Side-chain edits in a minibinder against glutaredoxin

The target is glutaredoxin from Gammaproteobacteria.

Target sequence: MAKIEIYTKHYCPHCKAAKHTLKRLGLTYREIEVSDNPTRLNEMKNRSQRRTVPQIFVGDHHVGGNDDLVASIRSGNFEQILERQGITHNAK

Starting binder sequence: SPAAIAKRRFLRVVRRHYGRYVDMRKFEDFVDEIARMPYSDEKKVSIMLDELDSHKRAANGGEDGDEGEEAAEARAEARRAFRRFLAQVRAQR

Here is the predicted structure of the unmutated complex.
């Protein structure tokens, strides 16, 4: 079971950008596509307290959307979360 | 404008080869959003092609069609037309 989850929709450039970033870091993730799935959409809203995609989680930790992912990587917070959960990645 | 002309030509290519897989109104909005993103043209092309590929895979039950050469040429045409559009967007800055 993947520890990283990303909620996405079709026609979502920020979703594609986030997935590209995760792939570049060598990370495995589970994509939860919500376009035609109101149950998964409501799940995302409840977990994240947000209404938009993407939403990224590492385990139960809510990273946020694409801008939040980028900021988390820049600050080093994302790397700390990954290390705490024993997840290997390609970049520092 | 030259960017508008290039965009129409790109969307015509997409409609011709992928129109049965994608909602062209939503796809046009998606393309406009990509063009505004602060990414390289290469990354924008990758994002665009991944979107087209994902719709085609979903329609085919997770498999590409049986016409690999024709499909590859369609994809290449879409890539070229999109790169021309992005070039015009940059030239207007």

None of these binders was made or tested, so every structure and every effect on binding is a prediction.

1. In the starting design, our first reference, His55 on the binder's third helix rests against the target's loop residues His10 and Tyr11. If we make His55Ala, do we lose affinity? No, predicted affinity stays about the same. Alanine makes no steady contact with the target, which suggests that the histidine ring adds little despite touching it. The reference is unchanged.

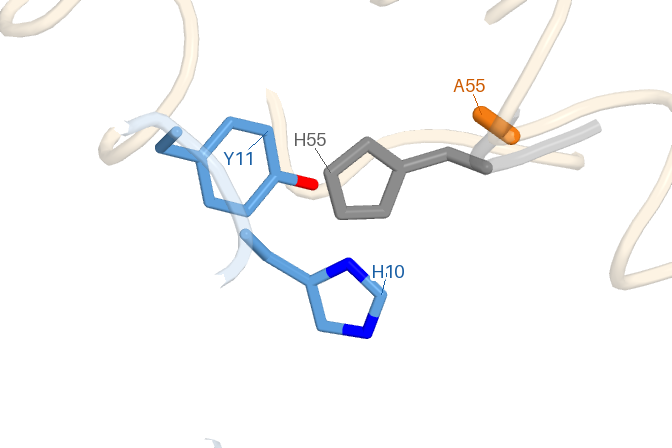
His55Ala near target His10 and Tyr11, with the old side chain gray, the new one orange and target residues blue. Each close-up shows one of several predicted models, with close polar atoms joined by dashes; the text goes by what most predictions agree on, which may be fewer bonds.

2. Phe30, on the binder's second helix, lies across the target's Tyr11, Cys12 and Pro13. Is the binder improved by Phe30Ile? It appears not; predicted binding is far worse. The variant cannot be placed reliably on the target. Isoleucine is still hydrophobic, but its short, branched shape probably cannot cover the surface that a flat ring does. We keep Phe30.

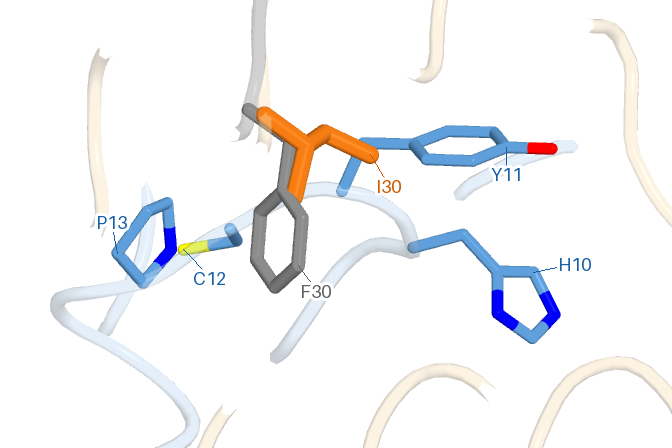
Phe30Ile, laid onto the reference's pose, with target His10, Tyr11, Cys12 and Pro13.

3. Asp23, in a binder loop, is joined to the target's Tyr11 by a backbone hydrogen bond. Does Asp23Ile reduce affinity for the target? Yes, it is predicted to reduce it greatly. No dependable bound arrangement emerges. Aspartate often supports turns, so a bulky, branched replacement may reshape the loop and pull that bond out of line. Asp23 stays.

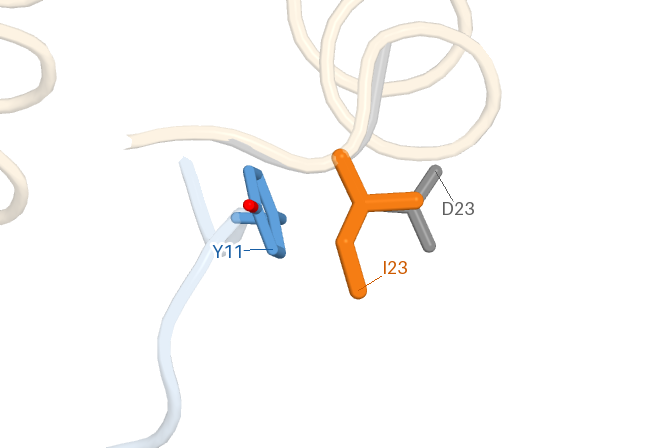
Asp23Ile, superimposed on the reference's pose, beside target Tyr11.

4. The binder's Ile47, on the third helix, sits against Lys16 and Ala17 in a target helix. Should the Ile47Arg variant bind worse than the reference? Yes, it is expected to bind far worse. Its position on the target becomes uncertain. A likely reason is that arginine disrupts a nonpolar contact while bringing positive charge close to the target's Lys16. The edit is dropped.

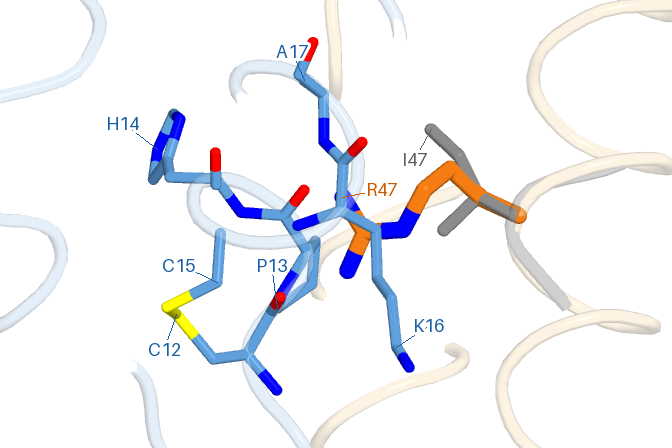
Ile47Arg, laid onto the reference's pose, with the target stretch from Cys12 to Ala17.

5. Glu51, on the binder's third helix, touches the target's Tyr11 and Lys16, forming a hydrogen bond to the backbone of the first and a salt bridge with the second. Does binding survive Glu51Tyr intact? No, predicted binding weakens sharply. There is no trustworthy complex to inspect, but tyrosine lacks the charge for the salt bridge, and its ring is probably too large to reproduce the hydrogen bond. We keep Glu51.

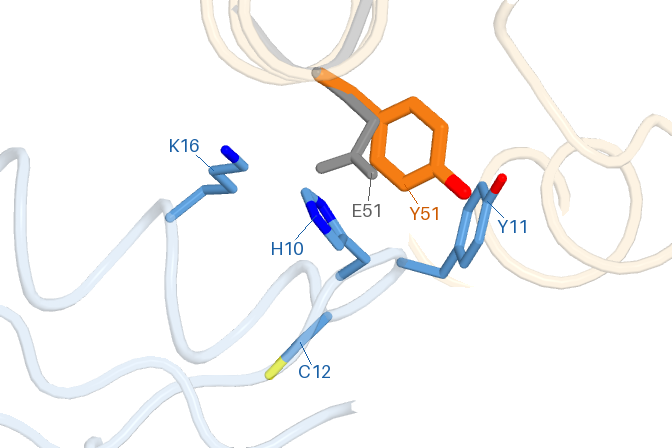
Glu51Tyr, superimposed on the reference's pose, with target His10, Tyr11, Cys12 and Lys16.

6. Lys26, on the binder's second helix, leans against the target's Tyr11. Would Lys26Ile help or hurt the interaction? It is predicted to hurt badly. The binder no longer settles convincingly on the target. Isoleucine branches at the beta carbon, right beside the backbone, and may lack the reach or freedom to lie along the tyrosine ring. Lys26 remains.

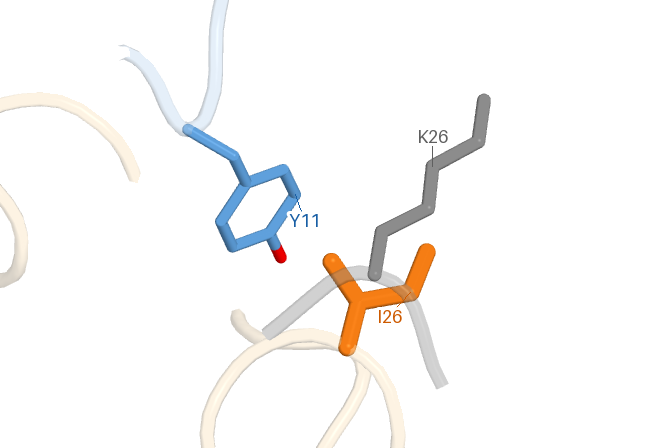
Lys26Ile beside target Tyr11.

7. The next binder residue, Phe27, also touches the target's Tyr11. If we make Phe27Trp, do we lose affinity? Yes, predicted affinity falls. The bound geometry is too uncertain to assign new contacts. Tryptophan preserves the aromatic character, so the difficulty may be its larger ring system crowding either the target or the binder's own helices. We stay with phenylalanine.

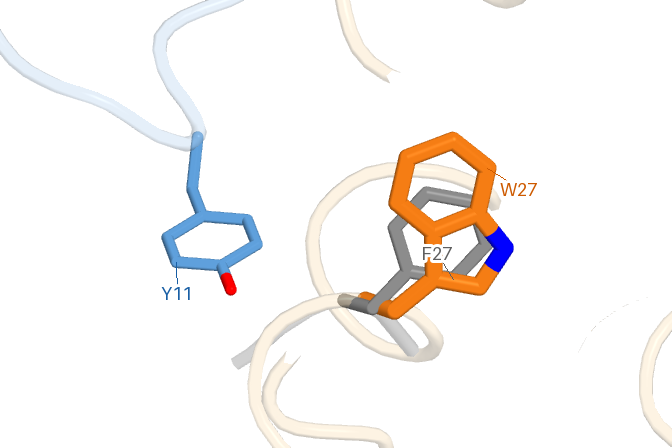
Phe27Trp beside target Tyr11.

8. Glu33, further along the binder's second helix, contacts the target's Pro13. Is the binder improved by Glu33Leu? It appears not; computed binding worsens. Leucine might seem a natural partner for a proline ring, yet the variant has no reliable placement. Perhaps this position is partly exposed and suits a side chain with a nonpolar stem and a charged tip. Glu33 is retained.

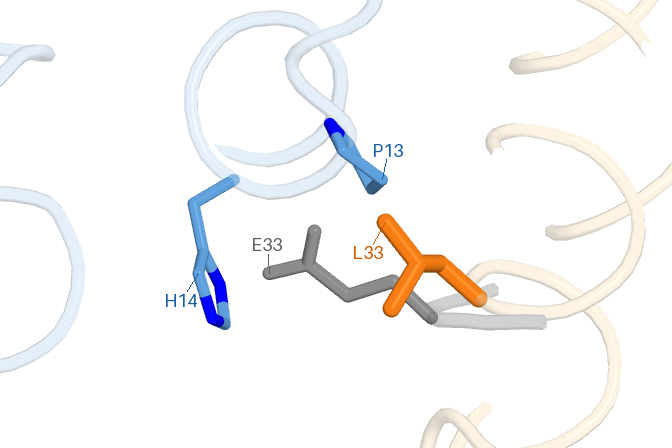
Glu33Leu with target Pro13 and His14.

9. The binder's Ile34, on the same helix, also meets the target's Pro13. Does Ile34Leu reduce affinity? No, it raises the predicted affinity. Leucine touches the same proline, so the contacts alone do not explain the gain. Moving the branch away from the backbone may give a closer fit, and leucine generally favors helices more than isoleucine does. This variant becomes the reference.

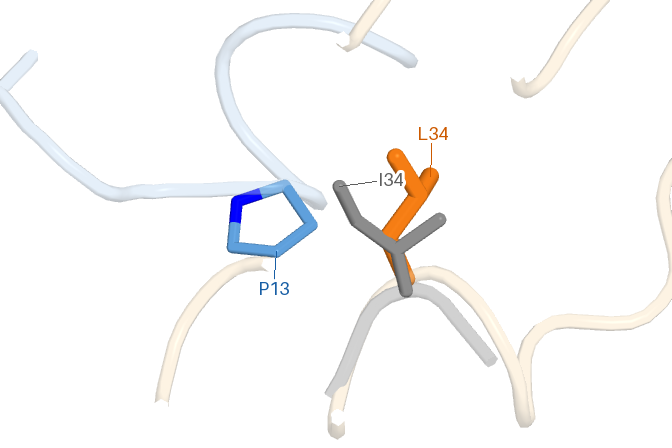
Ile34Leu beside target Pro13.

10. Ser54, on the binder's third helix, only grazes the target's Lys16. Should we expect Ser54Asp to bind worse than the reference? No, it is predicted to bind better. Asp54 forms a salt bridge with that lysine, while the binder's Asp50 loses its own. Since one bridge replaces another, the gain may reflect better geometry or more negative charge around the lysine. We carry Ser54Asp forward with Ile34Leu.

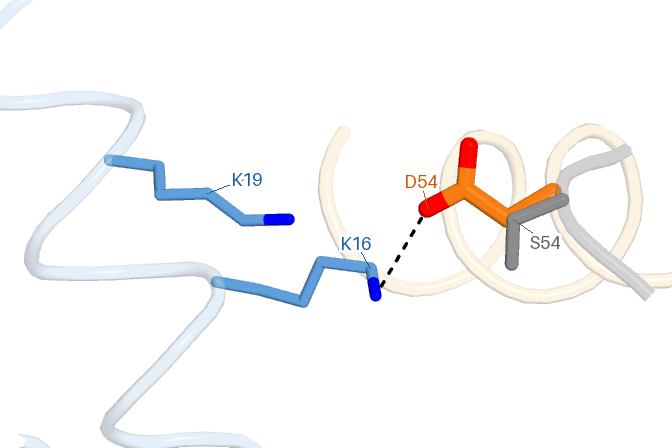
Ser54Asp with target Lys16 and Lys19.

11. In this new reference, the binder's Phe30 still spans the target's Tyr11, Cys12 and Pro13. Does binding survive Phe30Asn intact? No, it is predicted to weaken severely. The modelled partners find no convincing way to meet. A small polar amide probably leaves this largely nonpolar patch uncovered, and it is costly to bury without hydrogen-bond partners. The reference stands.

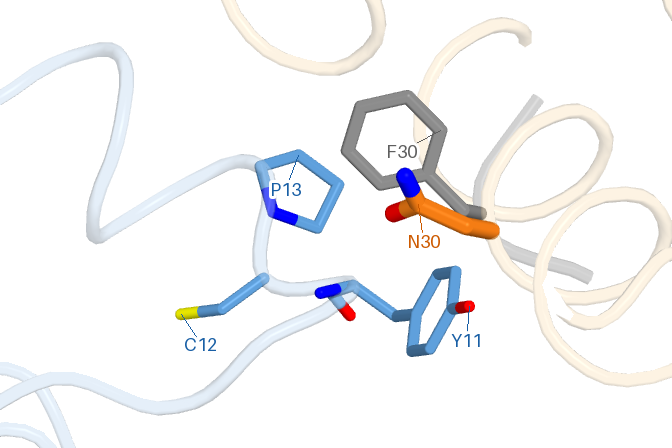
Phe30Asn with target Tyr11, Cys12 and Pro13.

12. The binder's Glu51 still links the backbone of the target's Tyr11 to the charge of its Lys16. Would Glu51Val help or hurt? It would hurt, and the predicted loss is large. Valine touches both residues but makes neither the hydrogen bond nor the salt bridge. The binder's His55 gains a hydrogen bond to target Tyr11 and loses touch with target His10, a shift that apparently cannot replace glutamate's polar interactions. We discard the edit.

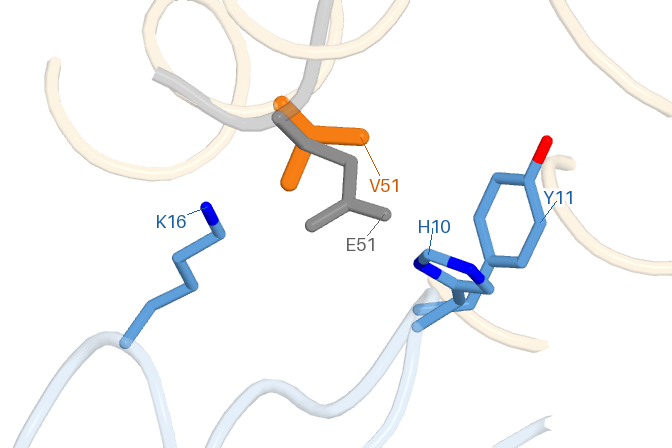
Glu51Val with target His10, Tyr11 and Lys16.

13. Val22, in a binder loop, makes only glancing contact with the target's Tyr11. If we make Val22Thr, do we lose affinity? Yes, computed affinity falls. Threonine's contact is just as marginal. Elsewhere, binder Asp23 settles against target Tyr11 and binder Phe30 reaches target Lys16, while binder Glu51 and His55 stop resting against target Tyr11 and His10, respectively. These mixed shifts offer no clear explanation, though the added hydroxyl may disturb the loop. Val22 stays.

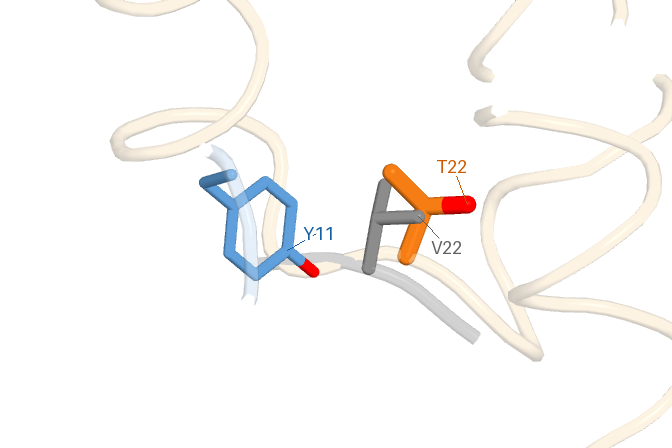
Val22Thr beside target Tyr11.

14. Consider again the binder's Phe30, lying over the target's Tyr11, Cys12 and Pro13. Is the binder improved by Phe30Tyr? It appears not; predicted binding worsens. Tyrosine covers the same residues, although binder Glu51 no longer fits closely against target Tyr11. The only chemical addition is a hydroxyl, which may be awkward to bury or may nudge its neighbors aside. We keep phenylalanine.

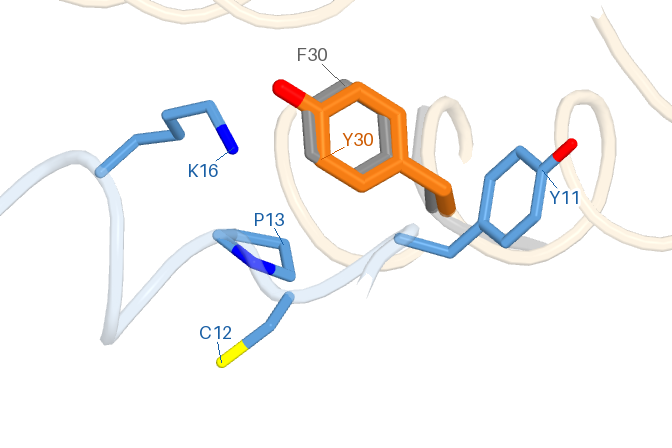
Phe30Tyr with target Tyr11, Cys12, Pro13 and Lys16.

15. In the reference, Lys43 on the binder's third helix just brushes the target's His20 and Thr21. Does Lys43Ile reduce affinity? No, predicted affinity rises. Isoleucine sits against target His20, probably offering a better nonpolar surface while removing positive charge near a target helix rich in basic residues. Other shifts may contribute: binder Glu33 gains a hydrogen bond to target His14, and target Lys16 gains contact with binder Phe30 and recovers its salt bridge with binder Asp50. The binder's Phe27 and Glu51 lose their close fit against target Tyr11, though Glu51 keeps its hydrogen bond. Lys43Ile joins the reference.

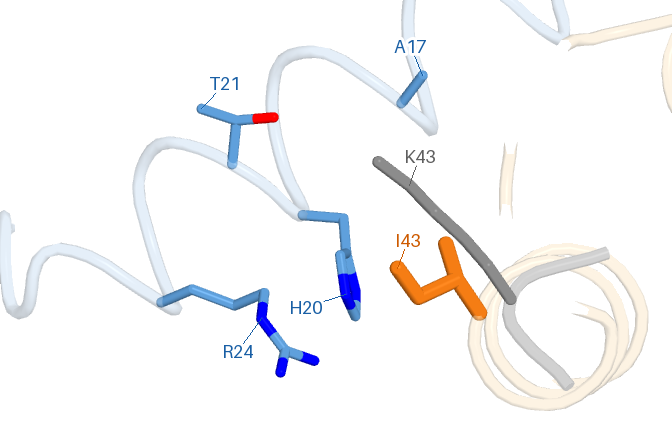
Lys43Ile with target Ala17, His20, Thr21 and Arg24.

16. The binder's Phe30 now touches the target's Lys16 as well as its Tyr11, Cys12 and Pro13. Should the Phe30Leu variant bind worse than the reference? Yes, it is expected to. Leucine keeps target Tyr11 and Pro13 but misses Cys12 and Lys16, while binder Glu51 moves back against Tyr11. The smaller footprint suggests that the breadth of the ring matters along with its hydrophobicity. Phe30 remains.

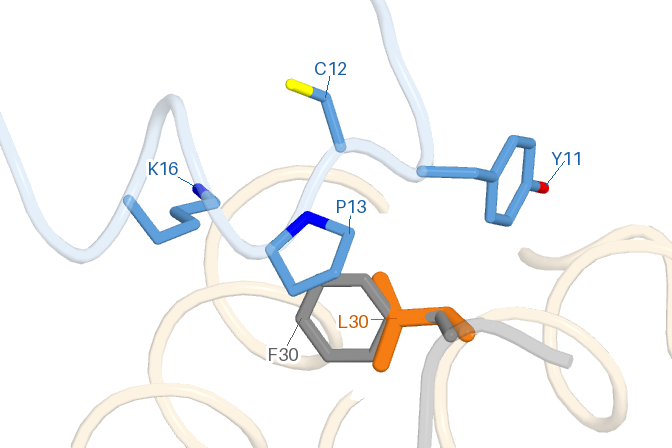
Phe30Leu with target Tyr11, Cys12, Pro13 and Lys16.

17. The binder's Glu51 holds its hydrogen bond to the backbone of target Tyr11 and lies against target Lys16 in a salt bridge. Does binding survive Glu51Met intact? No, modelled binding weakens. Methionine reaches both residues but makes neither polar interaction, and binder Asp50 also loses its bridge to the lysine. A similar length seems insufficient without the carboxylate. We keep glutamate.

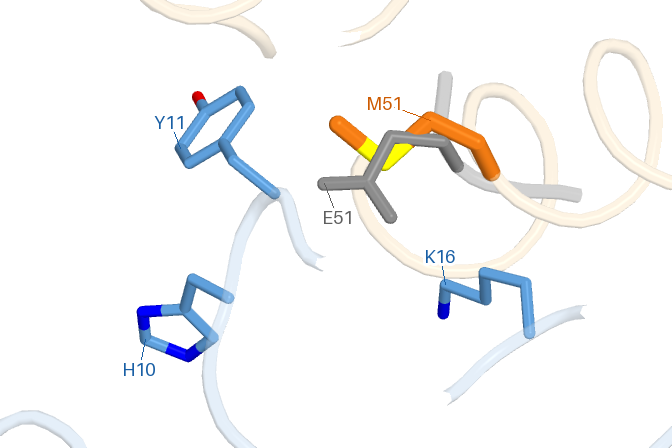
Glu51Met with target His10, Tyr11 and Lys16.

18. The binder's Lys26 still lies alongside the target's Tyr11. Would Lys26Phe help or hurt the interaction? Neither, really, according to the prediction. Phenylalanine maintains the contact, so the positive charge appears dispensable. Either a long chain or a ring may supply a surface that isoleucine could not, although isoleucine was tried in an earlier reference. Lys26 stays.

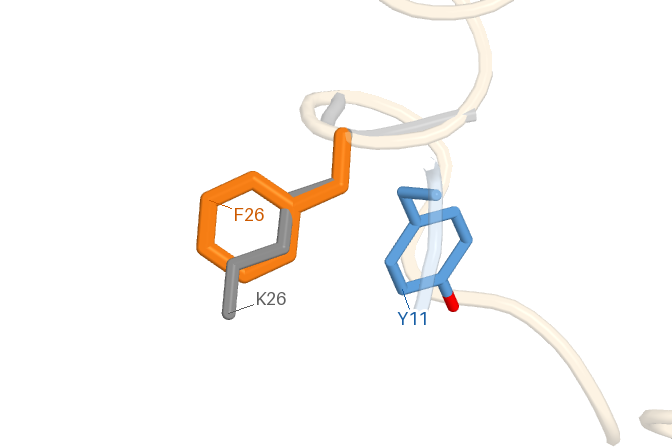
Lys26Phe beside target Tyr11.

The best design overall is Ile34Leu/Lys43Ile/Ser54Asp. It is predicted to bind far better than the start, and its interface is modelled with confidence.

Final binder sequence: SPAAIAKRRFLRVVRRHYGRYVDMRKFEDFVDELARMPYSDEIKVSIMLDELDDHKRAANGGEDGDEGEEAAEARAEARRAFRRFLAQVRAQR

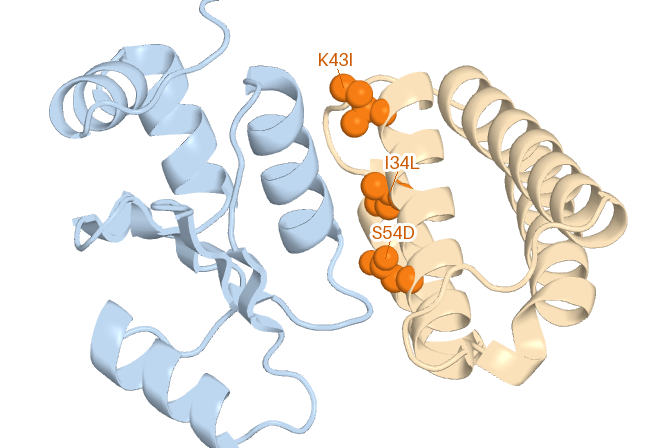
The whole final complex, with the target pale blue, the binder pale orange and the side chains changed by Ile34Leu/Lys43Ile/Ser54Asp as orange spheres.

What, then, does this target want from a binder? Over its Tyr11, Cys12 and Pro13, the predictions favor a well-fitted nonpolar surface. Binder position 30 does best with phenylalanine: tyrosine and leucine are worse, and isoleucine and asparagine far worse. At binder position 34, leucine is preferred to isoleucine. Along the target helix bearing Lys16, Ala17 and His20, the predictions favor isoleucine at binder positions 43 and 47 over the positively charged alternatives compared there.

Around the target's Lys16, they favor acidic side chains. The binder's Glu51, which also bonds to the target's backbone, outperforms every replacement tried, and its Asp54 and Asp50 complete the cluster.

Elsewhere on the binder, the predictions favor keeping Val22 and Asp23 in the loop and Phe27 and Glu33 on the second helix. Position 26 accepts lysine or phenylalanine, and position 55 tolerates alanine. They argue against isoleucine at 23 or 26, a larger ring at 27, and giving up the carboxylate at 33 or 51.